# Fitting a minibinder to a Kitasatospora transcriptional regulator

A phenylalanine juts from one helix of our target, a helix-turn-helix transcriptional regulator from Kitasatospora, and the starting minibinder gathers several side chains around its ring.

Target sequence: MAGRKNELDPSDSPGSLFGGMLRMFRESRNLSQQQLAAEVPCDDSFISRVESGTRAPKDGFAERCDEILKTGGALAFLMPFVQKQLEATFREGFLEYVEEEAKAVELRTFEVAYIPGLLQTEAFARALLTEGGVRRAGALRAADVHETVELWLARRLDRQRILTSETPPFLFVVIDESVLLRPVGGKEVMRAQCDHLLAMTELPNVALQIAPLSLGDRLPMAAPLTLLTLPGGSVTVYSESVLCGLLVRDKVVIENAQHKYTLLQIEALSQDASVDLIRQVRQELYS

Starting design, 87 residues: MSESIKQVLELLRSLLKIMSAIQGMPEEDVETQVELMKEIVAKGDTERLLKLMLGMIKITAEALGLEAEIEVDEDLNAKVRIKPKEE

Co-folded model of the target and the binder:
């Protein structure tokens, strides 16, 4: 009889293996998810989601849990495999997005964490990919991370050429004010990045606004997205999560996203006020 | 602890020791991991632990350029073969 592959194989993915090991070690120490969350610290819902494989562990989480649970580094050992899988999944969705981006006649984007990729300087992009993505697991993983950084950097810089092409798309950008306040690569990199944003506002096909921190709970959305309008007039939504990037073509989702983006543009600073804020931040934080 | 689980655990220990030499991980960390797994077996959570140990073996073998072929029967007897990856 042909042997049935037992469902005892531990997981379909490094993420599921991580979650299973975390749960096993936690239970072996007689800790509840809430008790472990208090020790990390983090929200107990985060523990639950990591253990189920629906949420990726954050930087430092595996090492902290190894310390609390006395695992001998077992969870940290798994992190490079988890990260490699996340990058591969993100790469697939992102490459699909880049193909659609190149066809778009209009882009409407909102960013909450980092400068939009189409508007990043090389130094900003390199700092973000290098300092945030460097592996700490060993020489094998370090070499893989370096090669991956250079590939992603080249792709990001190549995408930017659409903005100055013969028939460029129109780009509407709203950037949350916190993005300007988060130093990436140090003051010199951020100063050049602010100068670049100011230069990009001079293009006839770029409209840039800042969503000020003062909006508070009036901010219509808390996650980044991009609305792409294609030559036939059809619209798609690109959304990123910690697990993947996804193009969404569901009409109800698109309609809701368009409505929220309109509200965002209404509440954001005018273009002139946004330029003034960028100049102010540049002078006060990055001079 | 069953003889099958002992064999799986010893294979995992061997793979982890090779990885520790490559990564510079302390050898006592490997022993800490193995002792924790023995404690879990002593508490009777054998099936779930076996599943997780086999996953660790697969992932570690892959990192070493190896492939792990795993067969598990209905009585939880695991047979693991380690071979070089083609390519």
């Amino acid at each position: 009889m042909a042997g049935r592959k037992n469902e005892l194989d531990p997981s379909d993915s490094p993420g599921s293996l991580f979650g299973g090991m975390l749960r096993m070690f936690r239970e072996s120490r007689n800790l509840s998810q809430q008790q472990l969350a208090a020790e990390v610290p983090c929200d107990d819902s985060f523990i639950s989601r990591v253990e189920s494989g629906t949420r990726a562990p954050k930087d430092g989480f595996a090492e902290r849990c190894d310390e609390i649970l006395k695992t001998g580094g077992a969870l940290a050992f798994l992190m490079p495999f988890v990260q490699k899988q996340l990058e591969a999944t993100f790469r697939e969705g992102f490459l699909e997005y880049v193909e659609e981006e190149a066809k778009a006649v209009e882009l409407r984007t909102f960013e909450v964490a980092y400068i939009p990729g189409l508007l990043q300087t090389e130094a900003f992009a390199r700092a973000l990919l290098t300092e945030g993505g460097v592996r700490r697991a060993g020489a094998l993983r370090a070499a893989d991370v370096h090669e991956t950084v250079e590939l992603w950097l080249a792709r990001r810089l190549d995408r930017q050429r659409i903005l100055t092409s013969e028939t460029p798309p129109f780009l509407f950008v709203v950037i949350d004010e916190s993005v300007l306040l988060r130093p990436v690569g140090g003051k010199e990199v951020m100063r050049a990045q602010c100068d670049h944003l100011l230069a990009m506002t001079e293009l006839p096909n770029v409209a840039l606004q800042i969503a000020p921190l003062s909006l508070g709970d009036r901010l219509p959305m808390a996650a980044p997205l991009t609305l792409l309008t294609l030559p036939g007039g059809s619209v798609t939504v690109y959304s990123e999560s910690v697990l993947c990037g996804l193009l969404v073509r569901d009409k109800v989702v698109i309609e809701n996203a368009q409505h929220k983006y309109t509200l965002l543009q209404i509440e954001a600073l005018s273009q002139d006020a946004s330029v003034d804020l960028i100049r102010q931040v540049r002078q006060e934080l990055y001079s | 602890m069953s003889e099958s689980i002992k064999q799986v655990l010893e294979l995992l220990r061997s793979l982890l020791k090779i990885m520790s030499a490559i990564q510079g991980m302390p050898e006592e960390d490997v022993e800490t991991q193995v002792e924790l797994m023995k404690e879990i077996v002593a508490k009777g959570d054998t099936e779930r632990l076996l599943k997780l140990m086999l996953g660790m073996i697969k992932i570690t073998a892959e990192a070493l350029g190896l492939e792990a072929e795993i067969e598990v029967d209905e009585d939880l007897n695991a047979k693991v073969r380690i071979k070089p990856k083609e390519e």

That ring is the target's F77. Nearby lie its L17, M21, M24 and F25, and a loop carrying T71 and G72. All structures and binding verdicts here are computed, with no experiment behind them. Each variant is built on the current lead and compared with it, beginning with the starting design.

## The target's methionine patch and its rim

Problem: Does the M37F, L52E, I59Y variant weaken or strengthen the binder's association with the target?

Solution: It is predicted to weaken it sharply, leaving no reliable pose. In the lead, binder M37 grazes target M21, L52 rests on target L17, G20, M21 and M24, and I59 meets target P14, L17 and F81. Burying glutamate's charge in that oily patch is a plausible cause, though the changes cannot be separated.

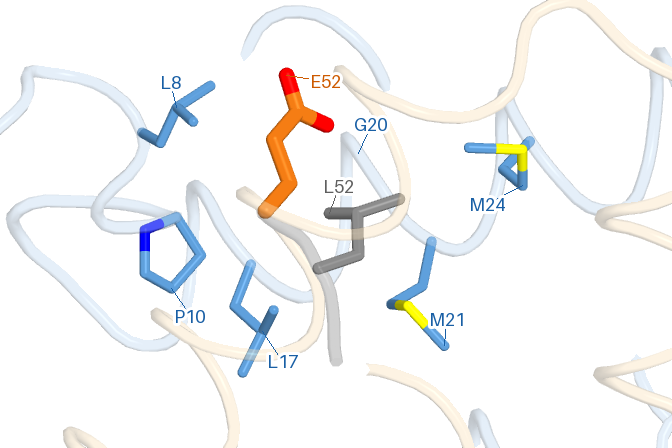
L52E overlaid on the earlier pose near target L17, G20, M21 and M24, with the old side chain gray, the new one orange and target residues blue. Here and below, any dashes link polar atoms that lie close in one sampled model; some don't hold up in repeat predictions, and the text doesn't count them.

Problem: How would binding shift if the binder took on L52Y alone?

Solution: Predicted binding falls steeply, and the model cannot place the binder with confidence. Tyrosine is much bulkier than leucine, and with these neighbors it may lack room against target M21 and M24.

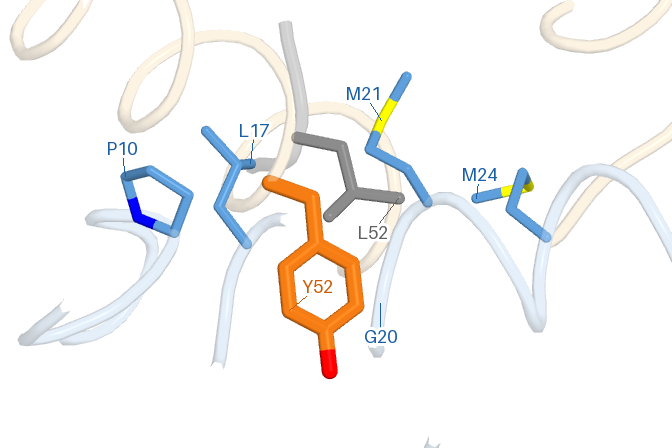
L52Y overlaid on the earlier pose beside target L17, G20, M21 and M24.

Problem: How do T32H and L36M together change affinity?

Solution: They probably lower it. Binder position 32 trades its contact with target G72 for one with T71 and a hydrogen bond to the K70 backbone. M36 keeps leucine's partners, target F25 and T71. Elsewhere, binder I40 loses target F25 and binder R48 loses target M24, so looser packing may outweigh the new bond.

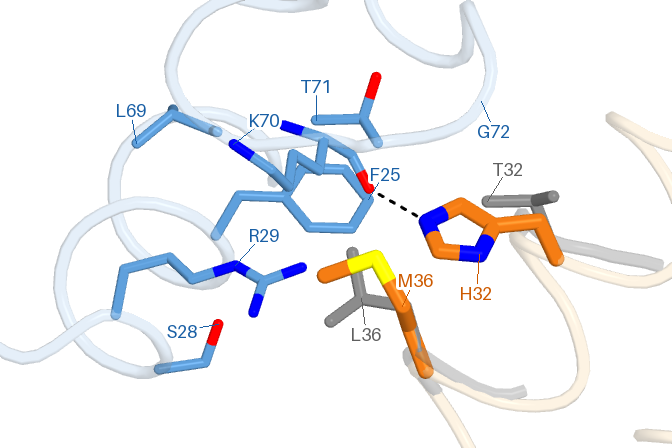
T32H and L36M beside target F25, K70, T71 and G72.

Problem: Does the L36D, L52F variant weaken or strengthen the association?

Solution: It greatly weakens the modelled association, and no dependable pose emerges. Aspartate puts a charge where leucine covered target F25, while phenylalanine may crowd the methionine patch. Either could be responsible.

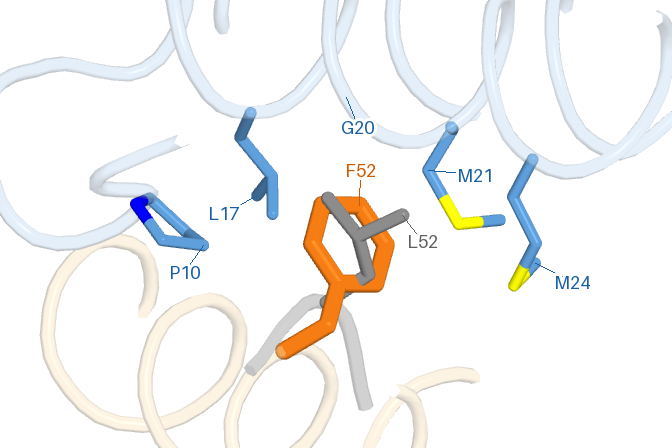
L52F with target L17, G20, M21 and M24.

Problem: How would binding shift with D29N?

Solution: It would probably strengthen. Asparagine sits on target G72 just as aspartate did, but without the charge, which may suit a neighbor made of bare backbone. An unfavorable approach between binder D45 and target E27 also disappears, although the local contacts do not explain why. This variant becomes the current lead.

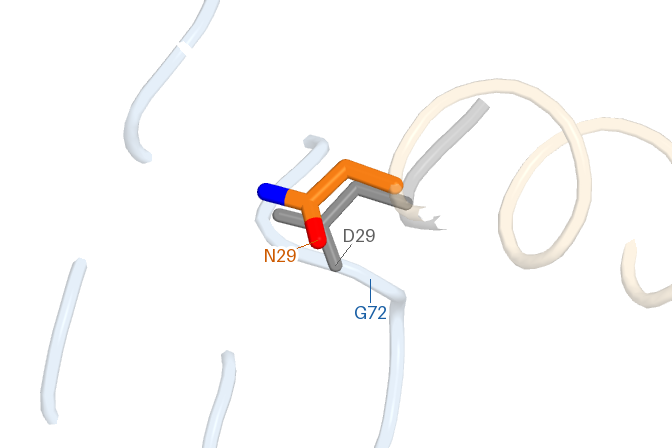
D29N next to target G72.

## Along the binder's third helix

Problem: How does T60D change affinity?

Solution: Predicted affinity drops a long way, and the pose moves. Binder T60 only brushes target F77, whereas D60 presses against it. A carboxylate is probably a poor partner for that nonpolar ring.

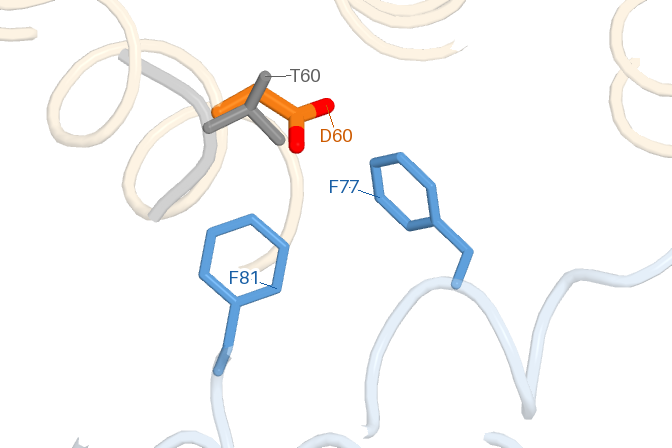
T60D near target F77 and F81.

Problem: Does the L49A, L52Y variant weaken or strengthen the association?

Solution: It strengthens the predicted association. Binder A49 nearly lets go of target M24, while Y52 covers target L17, G20, M21 and M24, as leucine did. Binder M37 gains target M24 and F25, and binder M56 loses target L17.

L52Y fared badly alone, so shrinking position 49 may make room for the ring. That remains an inference: L49A is never tried alone, and D29N is now present too. Both changes join the current lead.

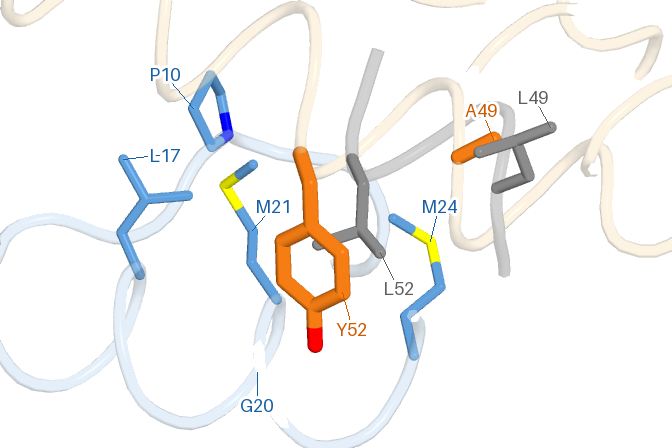
L49A and L52Y with target L17, G20, M21 and M24.

Problem: How would binding shift with I59L?

Solution: It would probably not shift. Leucine keeps isoleucine's contacts with target L17 and F81 and also reaches P14. These similarly sized hydrocarbons seem interchangeable here, and the lead keeps I59.

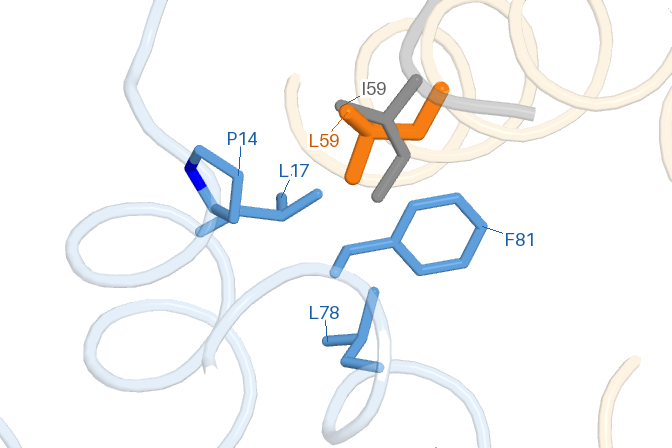
I59L among target P14, L17 and F81.

Problem: How do M56R and E74Y change affinity?

Solution: They are expected to lower it drastically, with no credible pose remaining. Binder M56 nestles among target M21, F77 and L78, while binder E74 hardly reaches target R4. Arginine's charge in that hydrophobic hollow is the likelier culprit, but neither change is isolated.

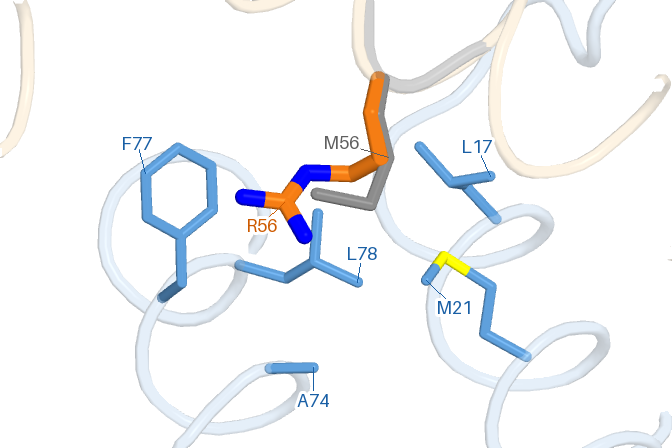
M56R overlaid on the earlier pose beside target M21, F77 and L78.

## Across the hydrophobic face

Problem: Does the I40M variant weaken or strengthen the association?

Solution: It weakens the computed association. Methionine keeps target M24 and S28 but misses F25. Binder M37 also loses target F25, and binder V72 loses target L8. Branched isoleucine may fill this spot better than a slender, flexible chain.

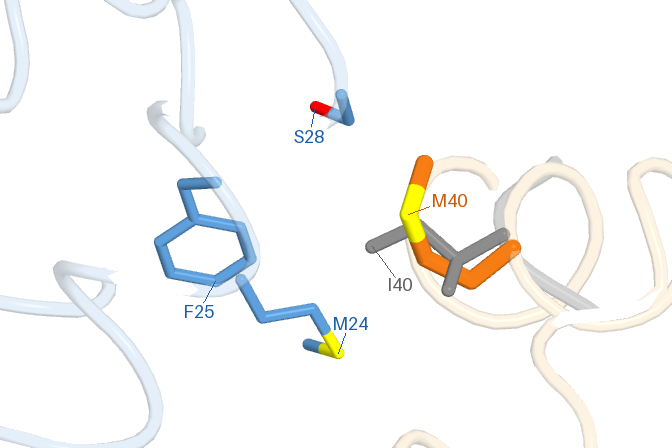
I40M beside target M24, F25 and S28.

Problem: How would binding shift with M19Q, S20G and M37F?

Solution: It would probably strengthen. Binder Q19 lies on target F77 as methionine did, and position 20 still only skims that ring. Binder F37 holds target M24 but gives up F25, while binder N29 gains a hydrogen bond to the target's G72 backbone. That bond may help, but no single change can claim the credit. All three enter the current lead.

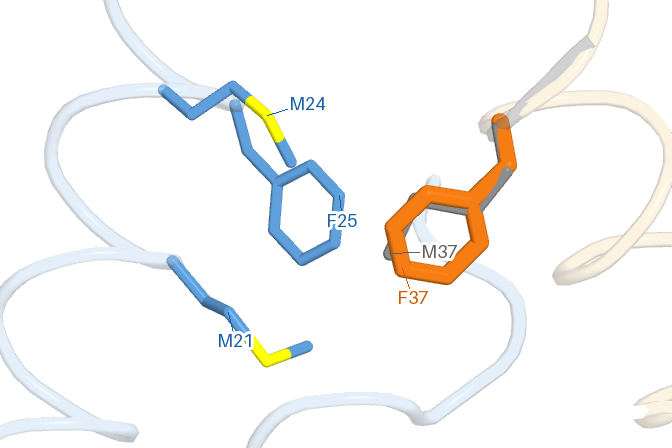
M37F near target M21, M24 and F25.

Problem: How do R48D, K51N and I59Y change affinity?

Solution: They cut predicted affinity severely, and the binder finds no trustworthy placement. Binder R48 leans on target M24 and forms a salt bridge with target E27, which aspartate would probably repel. Binder K51 has only glancing contact with target L8, D9 and P10. Tyrosine may also overfill I59's place against target L17 and F81, though it is never tested alone.

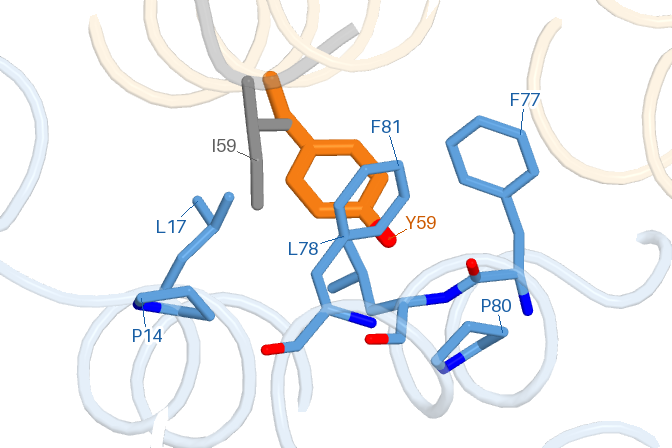
I59Y overlaid on the earlier pose near target L17, F77 and F81.

Problem: Does the Q19M variant weaken or strengthen the association?

Solution: It is predicted to do neither. Restored methionine touches target F81 as well as F77, without a clear benefit. This suggests that the earlier three-change gain owes more to S20G, M37F or both. The lead keeps Q19.

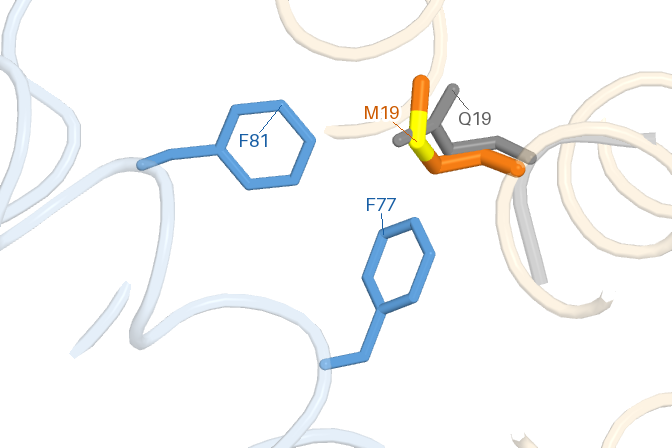
Q19M with target F77 and F81.

Problem: How would binding shift with L36Q, R48P and G55R?

Solution: It would likely weaken a great deal. Binder G55 scarcely meets the target, whereas R55 packs against target D12 and L17, forms a salt bridge with D12 and hydrogen-bonds to S16 and the S13 backbone. Yet binder Q36 retains target T71 while losing F25, and binder P48 loses the bridge to target E27 and most contact with M24. The bridge from binder E39 to target R29 goes too. These losses, perhaps with proline distorting the helix, appear to outweigh the gains.

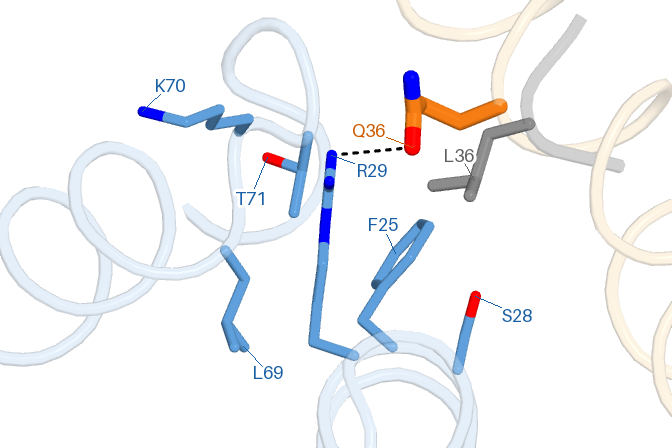
L36Q beside target F25 and T71.

## What the target wants

The best design carries M19Q, S20G, D29N, M37F, L49A and L52Y. Its modelled interface is confident, and its predicted binding is far better than the starting design's.

Final sequence: MSESIKQVLELLRSLLKIQGAIQGMPEENVETQVELFKEIVAKGDTERALKYMLGMIKITAEALGLEAEIEVDEDLNAKVRIKPKEE

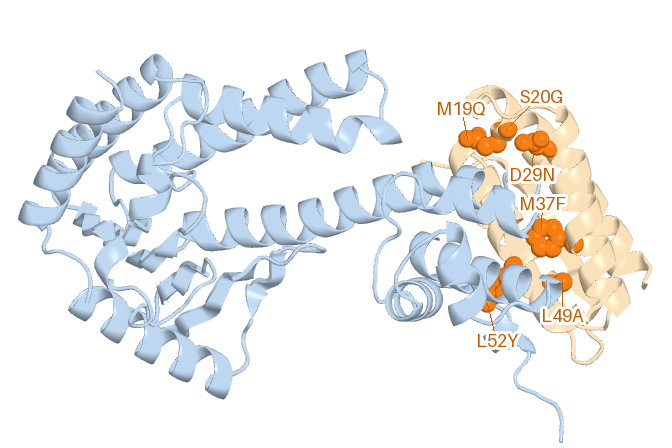
The final complex, with the target pale blue, the binder pale orange and side chains that differ from the start as orange spheres.

The predictions favor a hydrophobic center. Binder L36 and branched I40 cover target F25, binder F37 rests on target M24, and binder M56 spans target M21 and F77. Binder Y52 suits the methionine patch in designs that also have small A49. Binder position 59 takes isoleucine or leucine against target L17 and F81, and position 19 accepts glutamine or methionine on target F77.

Around the edge, they favor neutral binder N29, which joins Q33 in hydrogen-bonding to the target's G72 backbone. The best design also pairs binder R48 with target E27 and binder E39 with target R29.

The predictions argue against aspartate at binder position 60 and methionine at 40. Less certainly, since these come from combined changes, they discourage charges at 36, 52 and 56, tyrosine at 59, and giving up R48. A ring at 52 is favored only where its neighbors appear to leave it room.